Editing a nanobody interface on the iron-sulfur protein SufE

The target is the Fe-S metabolism associated protein SufE from Bacillota, possibly a single domain of it.

Target sequence: MTLQEKQEGYLQELGSLEDEFDQYTWLMQLACQRPELCQVAHQEERRFLGCQSNLWVELGCQEGRLSLSVDSDTLIVKGLAVMLADIVTGCTPQEVAQGDISLYQKLGLEVALTSVRRNGFAQLVGWVQRRAGELAQETP

Starting nanobody, with both chains numbered sequentially as shown: EVQLVESGGGVVQPGGSLRLSCVASRILPDDPLMAWYRQTPGNQRDWLATIIDPGRTKYADSVKGRFTVSRDNAKNTVYLQMNSLRPEDTALYYCRDVEREYWGQGTLVTVSS

Co-folded model of the target and the binder:
């Protein structure tokens, strides 16, 4: 599935829910359903400082494919981060660096995310895309 | 590392009212998802109410219309206003930071004549 198809899948899932409480429940459940995406050490060098909640991230590249691992002590933040990990993992560095990742902007209209959380995840997307661009140049 | 402290429990007659408070040990991020639960001996904790932010609240059917959850972010406090209390409302009442999975120690409410 493409980067865009994965994003549309998440927007469709969350948009099909009846209210914001169901959407929050779905996100918290997602945080618990994908432990393979959550294998990141809780070390300061992996902590993403663009969020008020604790959020740890690690972006790697193996055989030309990205892997993004995430974790948080806050279930909503973890669920949001798992979505990004899922859409990015398995993509090439070039696909992510040049892709349109507007998921969290669109979610802010659908799930009523606070401006703080929306801004924090916009910064995380920016960091991931920047890092992917660097990796695309290092490993053509 | 957030500590939640409930207060306001006590003994009240049927039909009476109580207001519970839950104070967090430090300033929480913008409108964290907070909830109230209660527990009777030998049973699991029952969900009562959840608040996302001012104006977005949800209630269990058993307390809808009698209980109101609210928050005062300046005081770092979440409230549960309980009206028209019944003997079956007797329980230990807990607040919870749902997103970080913290529980308070609970405050006891006894409804009896």

The structures and the changes in binding described here were all computed; nothing was measured.

The first step combined L33Q in CDR1, K58I in CDR2 and V98L in CDR3. On this prediction, the three edits would make binding far weaker, so the starting design remained the current lead. In that design, the binder's L33 packed against Y24 and M28 of the target, V98 also lay on M28, and K58 paired its charge with the target's D19 while resting on F21. The variant gave no reliable pose, so its new contacts can't be read. A likely problem is that Q33 put a polar group in a greasy spot while I58 gave up a useful charge, but the edits were not separated.

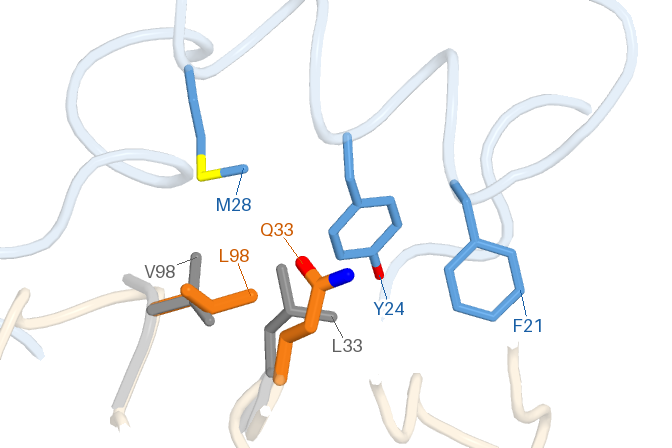
Close-up of L33Q and V98L, with the variant laid onto the earlier design's pose, the old side chains gray, the new ones orange and target residues F21, Y24 and M28 blue. Throughout, dashed lines are the polar contacts of just the one model drawn; a bond that most other predictions lack is treated as absent in the text.

The second step changed three CDR2 residues: D53N, R56L and K58R. Were the binder to take on these edits, the result would be an improvement in binding, and all three were carried forward. D53 had no steady contact, whereas the N53 side chain hydrogen-bonded to the backbone of the target's V111 and A112. R56 had a salt bridge with the target's E20; L56 lost it but still packed on E20 and added V111 and A112. R58 kept the lysine's contacts with D19 and F21. Elsewhere, the binder's D30 gained a salt bridge with R117. The new nonpolar packing may have repaid the lost charge pair, though no single edit can take the credit.

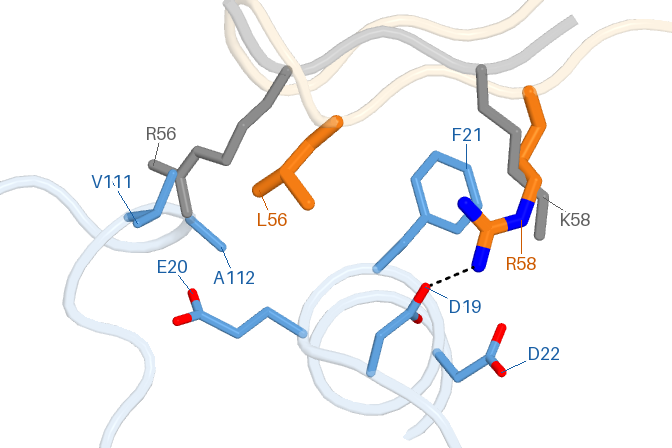
Close-up of R56L and K58R, with target residues D19, E20, F21, D22, V111 and A112.

Next came D30E in CDR1 with L56N in CDR2. Variant D30E/L56N on the binder; predicted affinity strongly decreased relative to the current lead, which was kept. D30 had held the target's R117 through a salt bridge, packing and a backbone hydrogen bond. E30 has the same charge on a longer side chain, yet it only grazed Q52 and T114. N56 hydrogen-bonded to E20 and packed on F21, but lost V111 and A112. The binder's N53 also lost its bond to the V111 backbone. The likeliest reading is that losing the R117 contacts hurt, with the smaller, polar N56 perhaps adding to the damage.

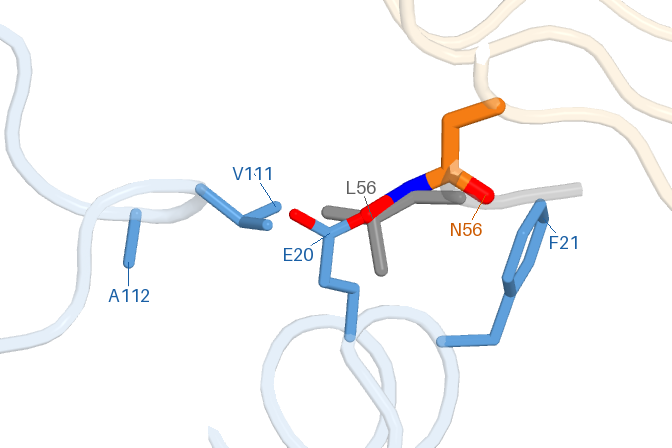
Close-up of L56N, with target residues E20, F21, V111 and A112.

The fourth step stayed within CDR2, with I52L, L56R and R58K. On this prediction, the trio would make binding weaker, and the current lead stood. R56 recovered the salt bridge with the target's E20 and touched F21, but gave up V111 and A112. K58 still packed on F21, though its salt bridge moved from D19 to D22. L52 kept F21 and Y24, gained E20 and lost A112. The N53 bond to the V111 backbone disappeared as well. One charge pair with E20 apparently did not make up for the lost nonpolar contact, but the three edits can't be told apart here.

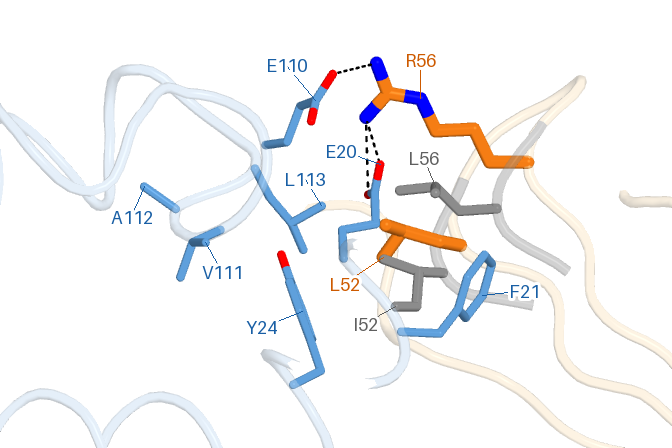
Close-up of I52L and L56R, with target residues E20, F21, Y24, E110, V111, A112 and L113.

The fifth step joined L33I in CDR1, I52L in CDR2 and E99F in CDR3. Were the binder to take on all three, the result would be a large loss of binding; none was kept. E99 had been a busy residue, with a salt bridge to the target's R117, a hydrogen bond to Y24, paired backbone bonds with L75 and packing on Y24 and I76. F99 packed only on C32 and L75, and the whole pose shifted. I33 kept M28 but lost Y24, while L52 kept F21 and Y24 and exchanged A112 for T25. Replacing an acid with an uncharged aromatic ring probably cost the most, since R117 lost its partner at that position.

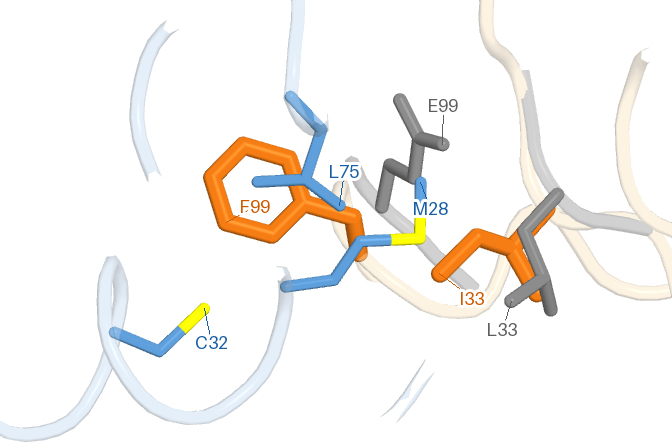
Close-up of E99F and L33I, with the old binder laid onto the new pose and target residues M28, C32 and L75.

P29Y in CDR1 and T50G in CDR2 were then tried together. Variant P29Y/T50G on the binder; predicted affinity increased relative to the current lead, and both edits were carried forward. The local contacts don't obviously explain the gain. P29 had packed on the target's Q52, while Y29 only brushed S53. T50 had packed on F21, and G50 barely reached it. The one new contact was made by the binder's L33, which now also packed on F21. Glycine has no side chain, so it may have left room for that, but this is a guess and the two edits were not separated.

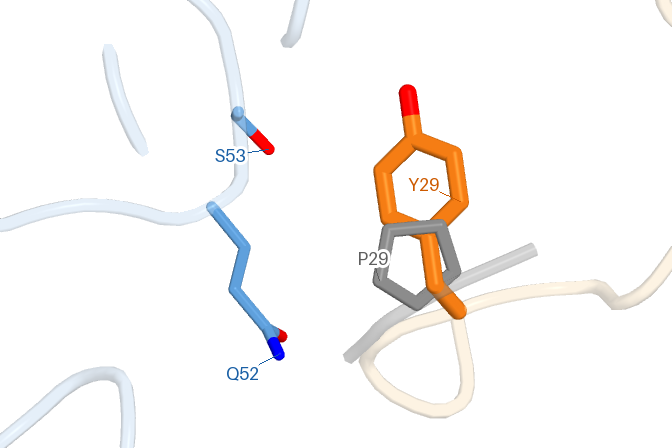
Close-up of P29Y, with target residues Q52 and S53.

The seventh step took D31L in CDR1 with E99L and R100Q in CDR3. On this prediction, the three would make binding far weaker, and the current lead held. L99 lost every contact E99 had made and packed on the target's M28 and Q29 instead. Q100 removed a positive charge that had sat near the target's R117, but that brought no visible rescue. Residue 31 had only slight contact before and after. The pose shifted: Y29 found L75 and K78, while D30 lost its backbone bond to R117 and its packing there. Leucine can't pair with R117 as an acid can, which probably contributed.

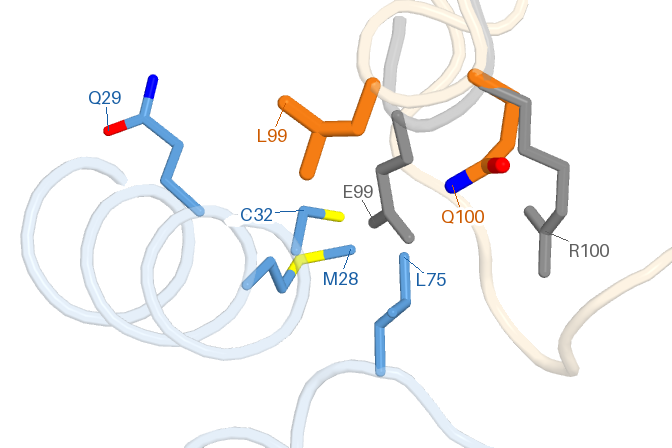
Close-up of E99L and R100Q, with the old binder laid onto the new pose and target residues M28, Q29, C32 and L75.

E99L returned in the eighth step, now beside V98Q in CDR3 and R58H in CDR2. Were the binder to take on this set, the result would be a large loss of binding, so it was dropped. L99 again settled on the target's M28 and Q29, with much the same shift in pose as before. Q98 lost the valine's packing on M28. H58 still packed on F21 but lost the salt bridges that R58 had made with D19 and D22. E99L is the edit common to both shifted poses, which points to position 99, although the other two changes may have done harm of their own.

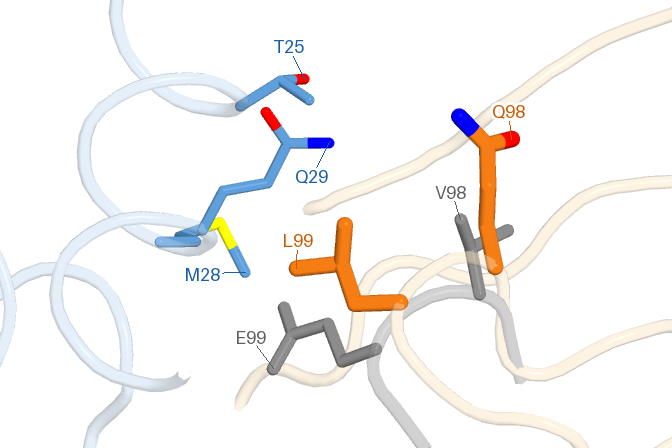
Close-up of E99L and V98Q, with the old binder laid onto the new pose and target residues T25, M28 and Q29.

The ninth step paired I51W in CDR2 with V98M in CDR3. Variant I51W/V98M on the binder; predicted affinity strongly decreased relative to the current lead, which stayed in place. W51 skimmed the target's F21 much as I51 had. V98 had packed on M28, whereas M98 made only light contact with M28 and L75. E99 gained a side-chain hydrogen bond to the backbone of I76 but lost its salt bridge with R117. These changes seem modest for so large a drop. The added bulk may have disturbed the fit, but the contacts don't settle it.

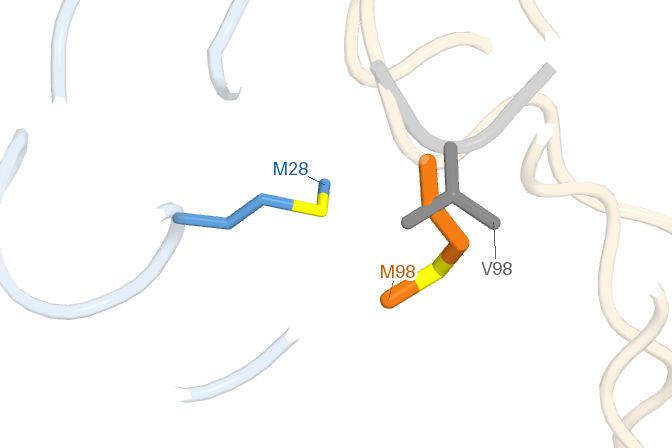
Close-up of V98M, with target residue M28.

The tenth step put Y29H in CDR1 with E99D in CDR3. On this prediction, the pair would make binding stronger, and both edits joined the current lead. D99 gave up the salt bridge with the target's R117 but kept the hydrogen bond to Y24, the paired backbone bonds with L75 and the packing on Y24 and I76. It added packing on M28 and T74, and a side-chain hydrogen bond to the backbone of I76. H29 made no steady contact. The shorter acid seems to suit this spot, perhaps because it stays polar and charged while fitting closer in.

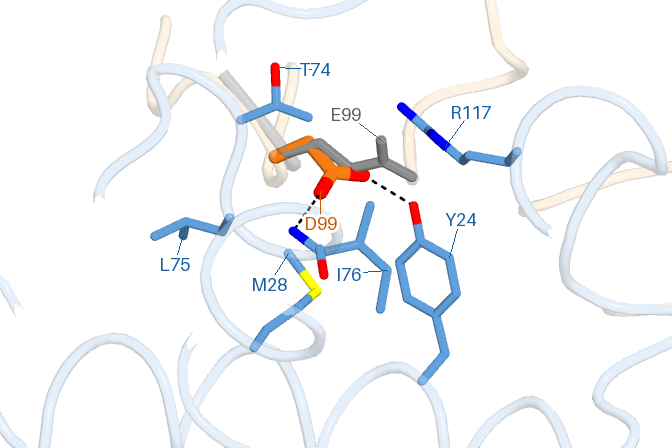
Close-up of E99D, with target residues Y24, M28, T74, L75, I76 and R117.

Step eleven reversed position 29 with H29Y and added T57I in CDR2. Were the binder to take on both, the result would be essentially no change in binding, and the current lead was left alone. Neither histidine nor tyrosine at 29 had a steady target contact, and residue 57 only brushed the target's F21 in either form. Side chains that hardly meet the target would be expected to matter little. The result also hints that Y29H added little to the previous gain, although T57I could be masking a small effect.

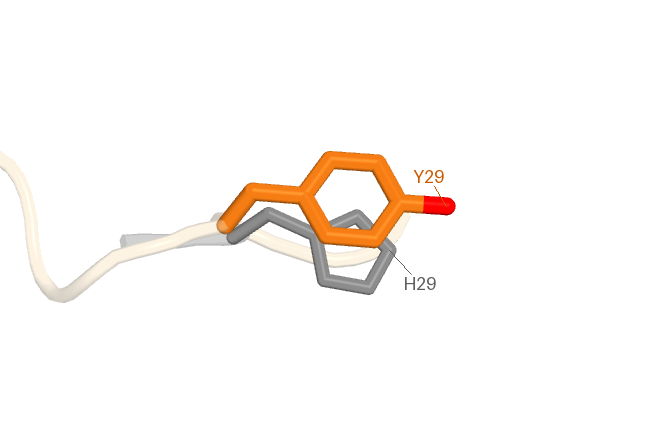
Close-up of H29Y, with no target residue near enough to be drawn.

The next step stayed in CDR2 with G50M and R58L. Variant G50M/R58L on the binder; predicted affinity strongly decreased relative to the current lead, so neither edit was kept. G50 had only light contact with the target's F21, while R58 bridged to both D19 and D22 and packed on F21. The variant had no dependable pose, so its contacts can't be compared. L58 has no charge to offer the two acids, a likely cost, and M50 puts a long side chain where there had been none. Which mattered more is unknown.

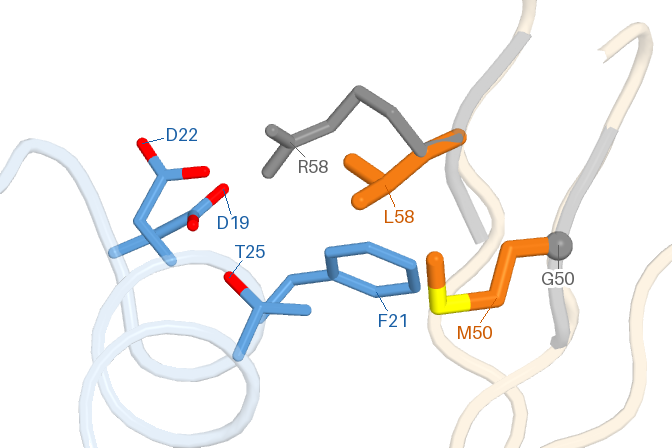
Close-up of R58L and G50M, with the variant laid onto the earlier design's pose and target residues D19, F21, D22 and T25.

L33W in CDR1 and L56W in CDR2 tested large aromatic rings at two greasy positions. On this prediction, the two would make binding far weaker, and the current lead was unchanged. W33 kept the target's F21, Y24 and M28 and even added T25. W56 held E20 and A112 but lost F21 and V111. Around them, D30 lost its packing on R117, I52 lost A112, and N53 lost its bond to the V111 backbone. Tryptophan's size may have pushed neighboring contacts out of place, so more contact at one residue did not mean a better interface.

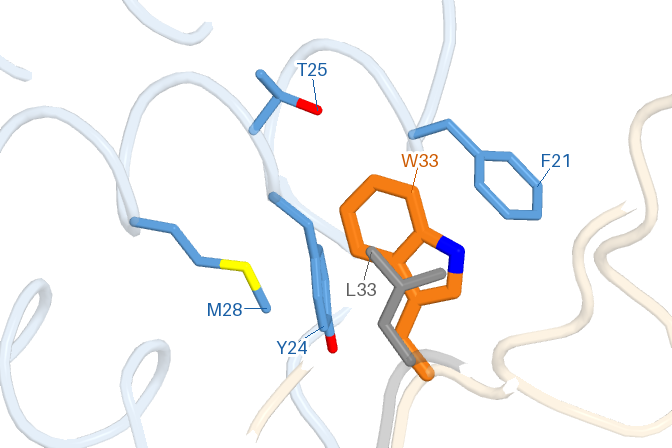
Close-up of L33W, with target residues F21, Y24, T25 and M28.

L56R and R58K then came back together, this time with I52 untouched. Were the binder to take on this pair, the result would be a large loss of binding; the current lead stayed. R56 again formed a salt bridge with the target's E20, but lost its packing on F21 and A112. K58 kept D19 and F21 but lost D22. N53 once more lost the V111 backbone. Since I52 was not edited, I52L is not needed for this pair to do harm. The loss again suggests that charge at 56 is a poor trade for nonpolar packing.

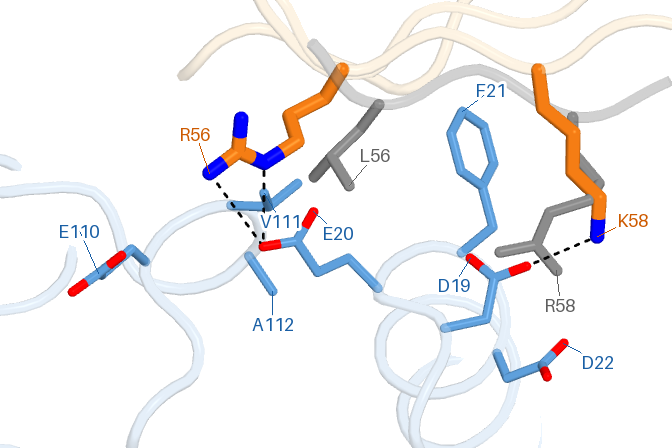
Close-up of L56R and R58K, with target residues D19, E20, F21, D22, E110, V111 and A112.

The following step drew on all three loops, with D31Y, I52L and R100P. Variant D31Y/I52L/R100P on the binder; predicted affinity decreased relative to the current lead, which was retained. Y31 had no steady contact. L52 gained the target's E20 and V111 but lost A112. P100 took away the positive charge near R117 and merely touched T74. The clearest loss was at D30, which gave up its salt bridge, packing and backbone bond with R117. Losing that pair of opposite charges may explain the drop, though the edit behind it can't be identified.

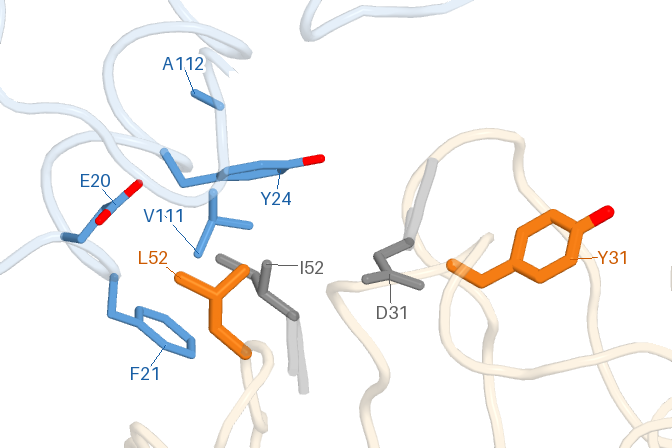
Close-up of I52L and D31Y, with target residues E20, F21, Y24, V111 and A112.

D31Y was tried again, now with R58G in CDR2. On this prediction, the two would make binding weaker, and neither was carried forward. Y31 packed on the target's T114 this time, a contact D31 had lacked. G58 lost both salt bridges, to D19 and D22, and scarcely touched F21, although the binder's W47 moved onto F21. Glycine has neither charge nor side chain to offer, so the loss at 58 probably outweighed the gain at 31.

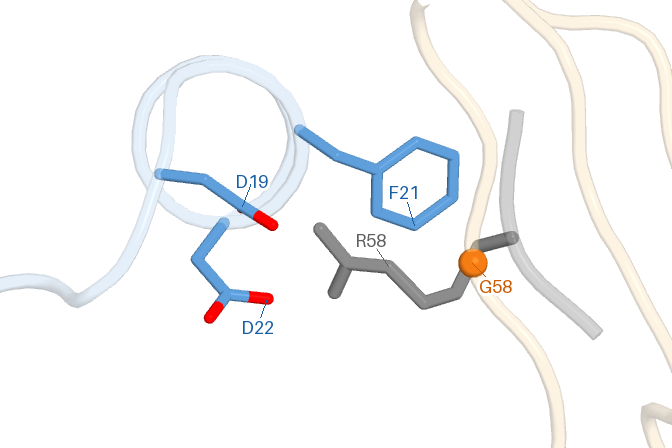
Close-up of R58G, with target residues D19, F21 and D22.

The best design overall was therefore the one from the tenth step, carrying P29H, T50G, D53N, R56L, K58R and E99D relative to the start. Its binding is predicted to be far stronger than the starting design's.

Final nanobody: EVQLVESGGGVVQPGGSLRLSCVASRILHDDPLMAWYRQTPGNQRDWLAGIINPGLTRYADSVKGRFTVSRDNAKNTVYLQMNSLRPEDTALYYCRDVDREYWGQGTLVTVSS

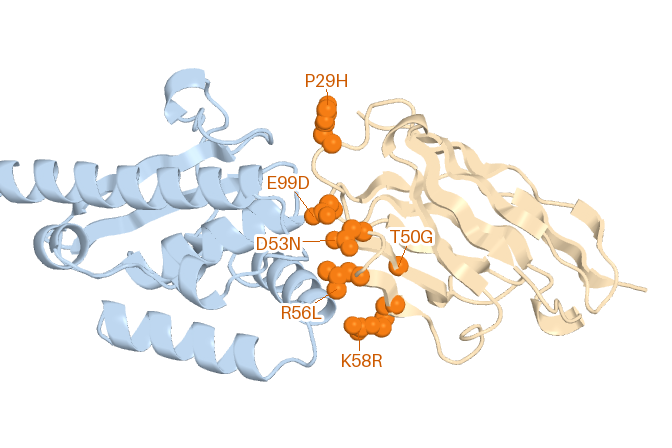
The whole final complex, with the target pale blue, the binder pale orange and the side chains that differ from the start shown as orange spheres.

Taken together, the predictions favor a binder that sets a greasy patch between well-placed charges. L33, I52, L56 and V98 cover the target's F21, Y24, M28, V111 and A112, and they favor mid-sized nonpolar side chains. Polar, charged or tryptophan replacements at 33 or 56 came only in losing sets. So did I52L and every change to V98, though always in company, so the penalty for each alone is unknown.

Position 58 wants a basic side chain facing D19 and D22, with arginine favored over lysine; nonpolar residues, histidine and glycine all appeared in losing sets. Position 99 wants a short acid beside Y24, L75 and I76, and leucine or phenylalanine there coincided with a shifted pose. D30 is worth keeping for R117, and N53 for the V111 backbone, though each rests on a single substitution. Glycine looks suitable at 50, while 29 seems tolerant. R100 sits close to the like-charged R117, yet neither replacement tried there came with a gain. Above all, the predictions advise against buying a new salt bridge at 56 with the packing that leucine provides.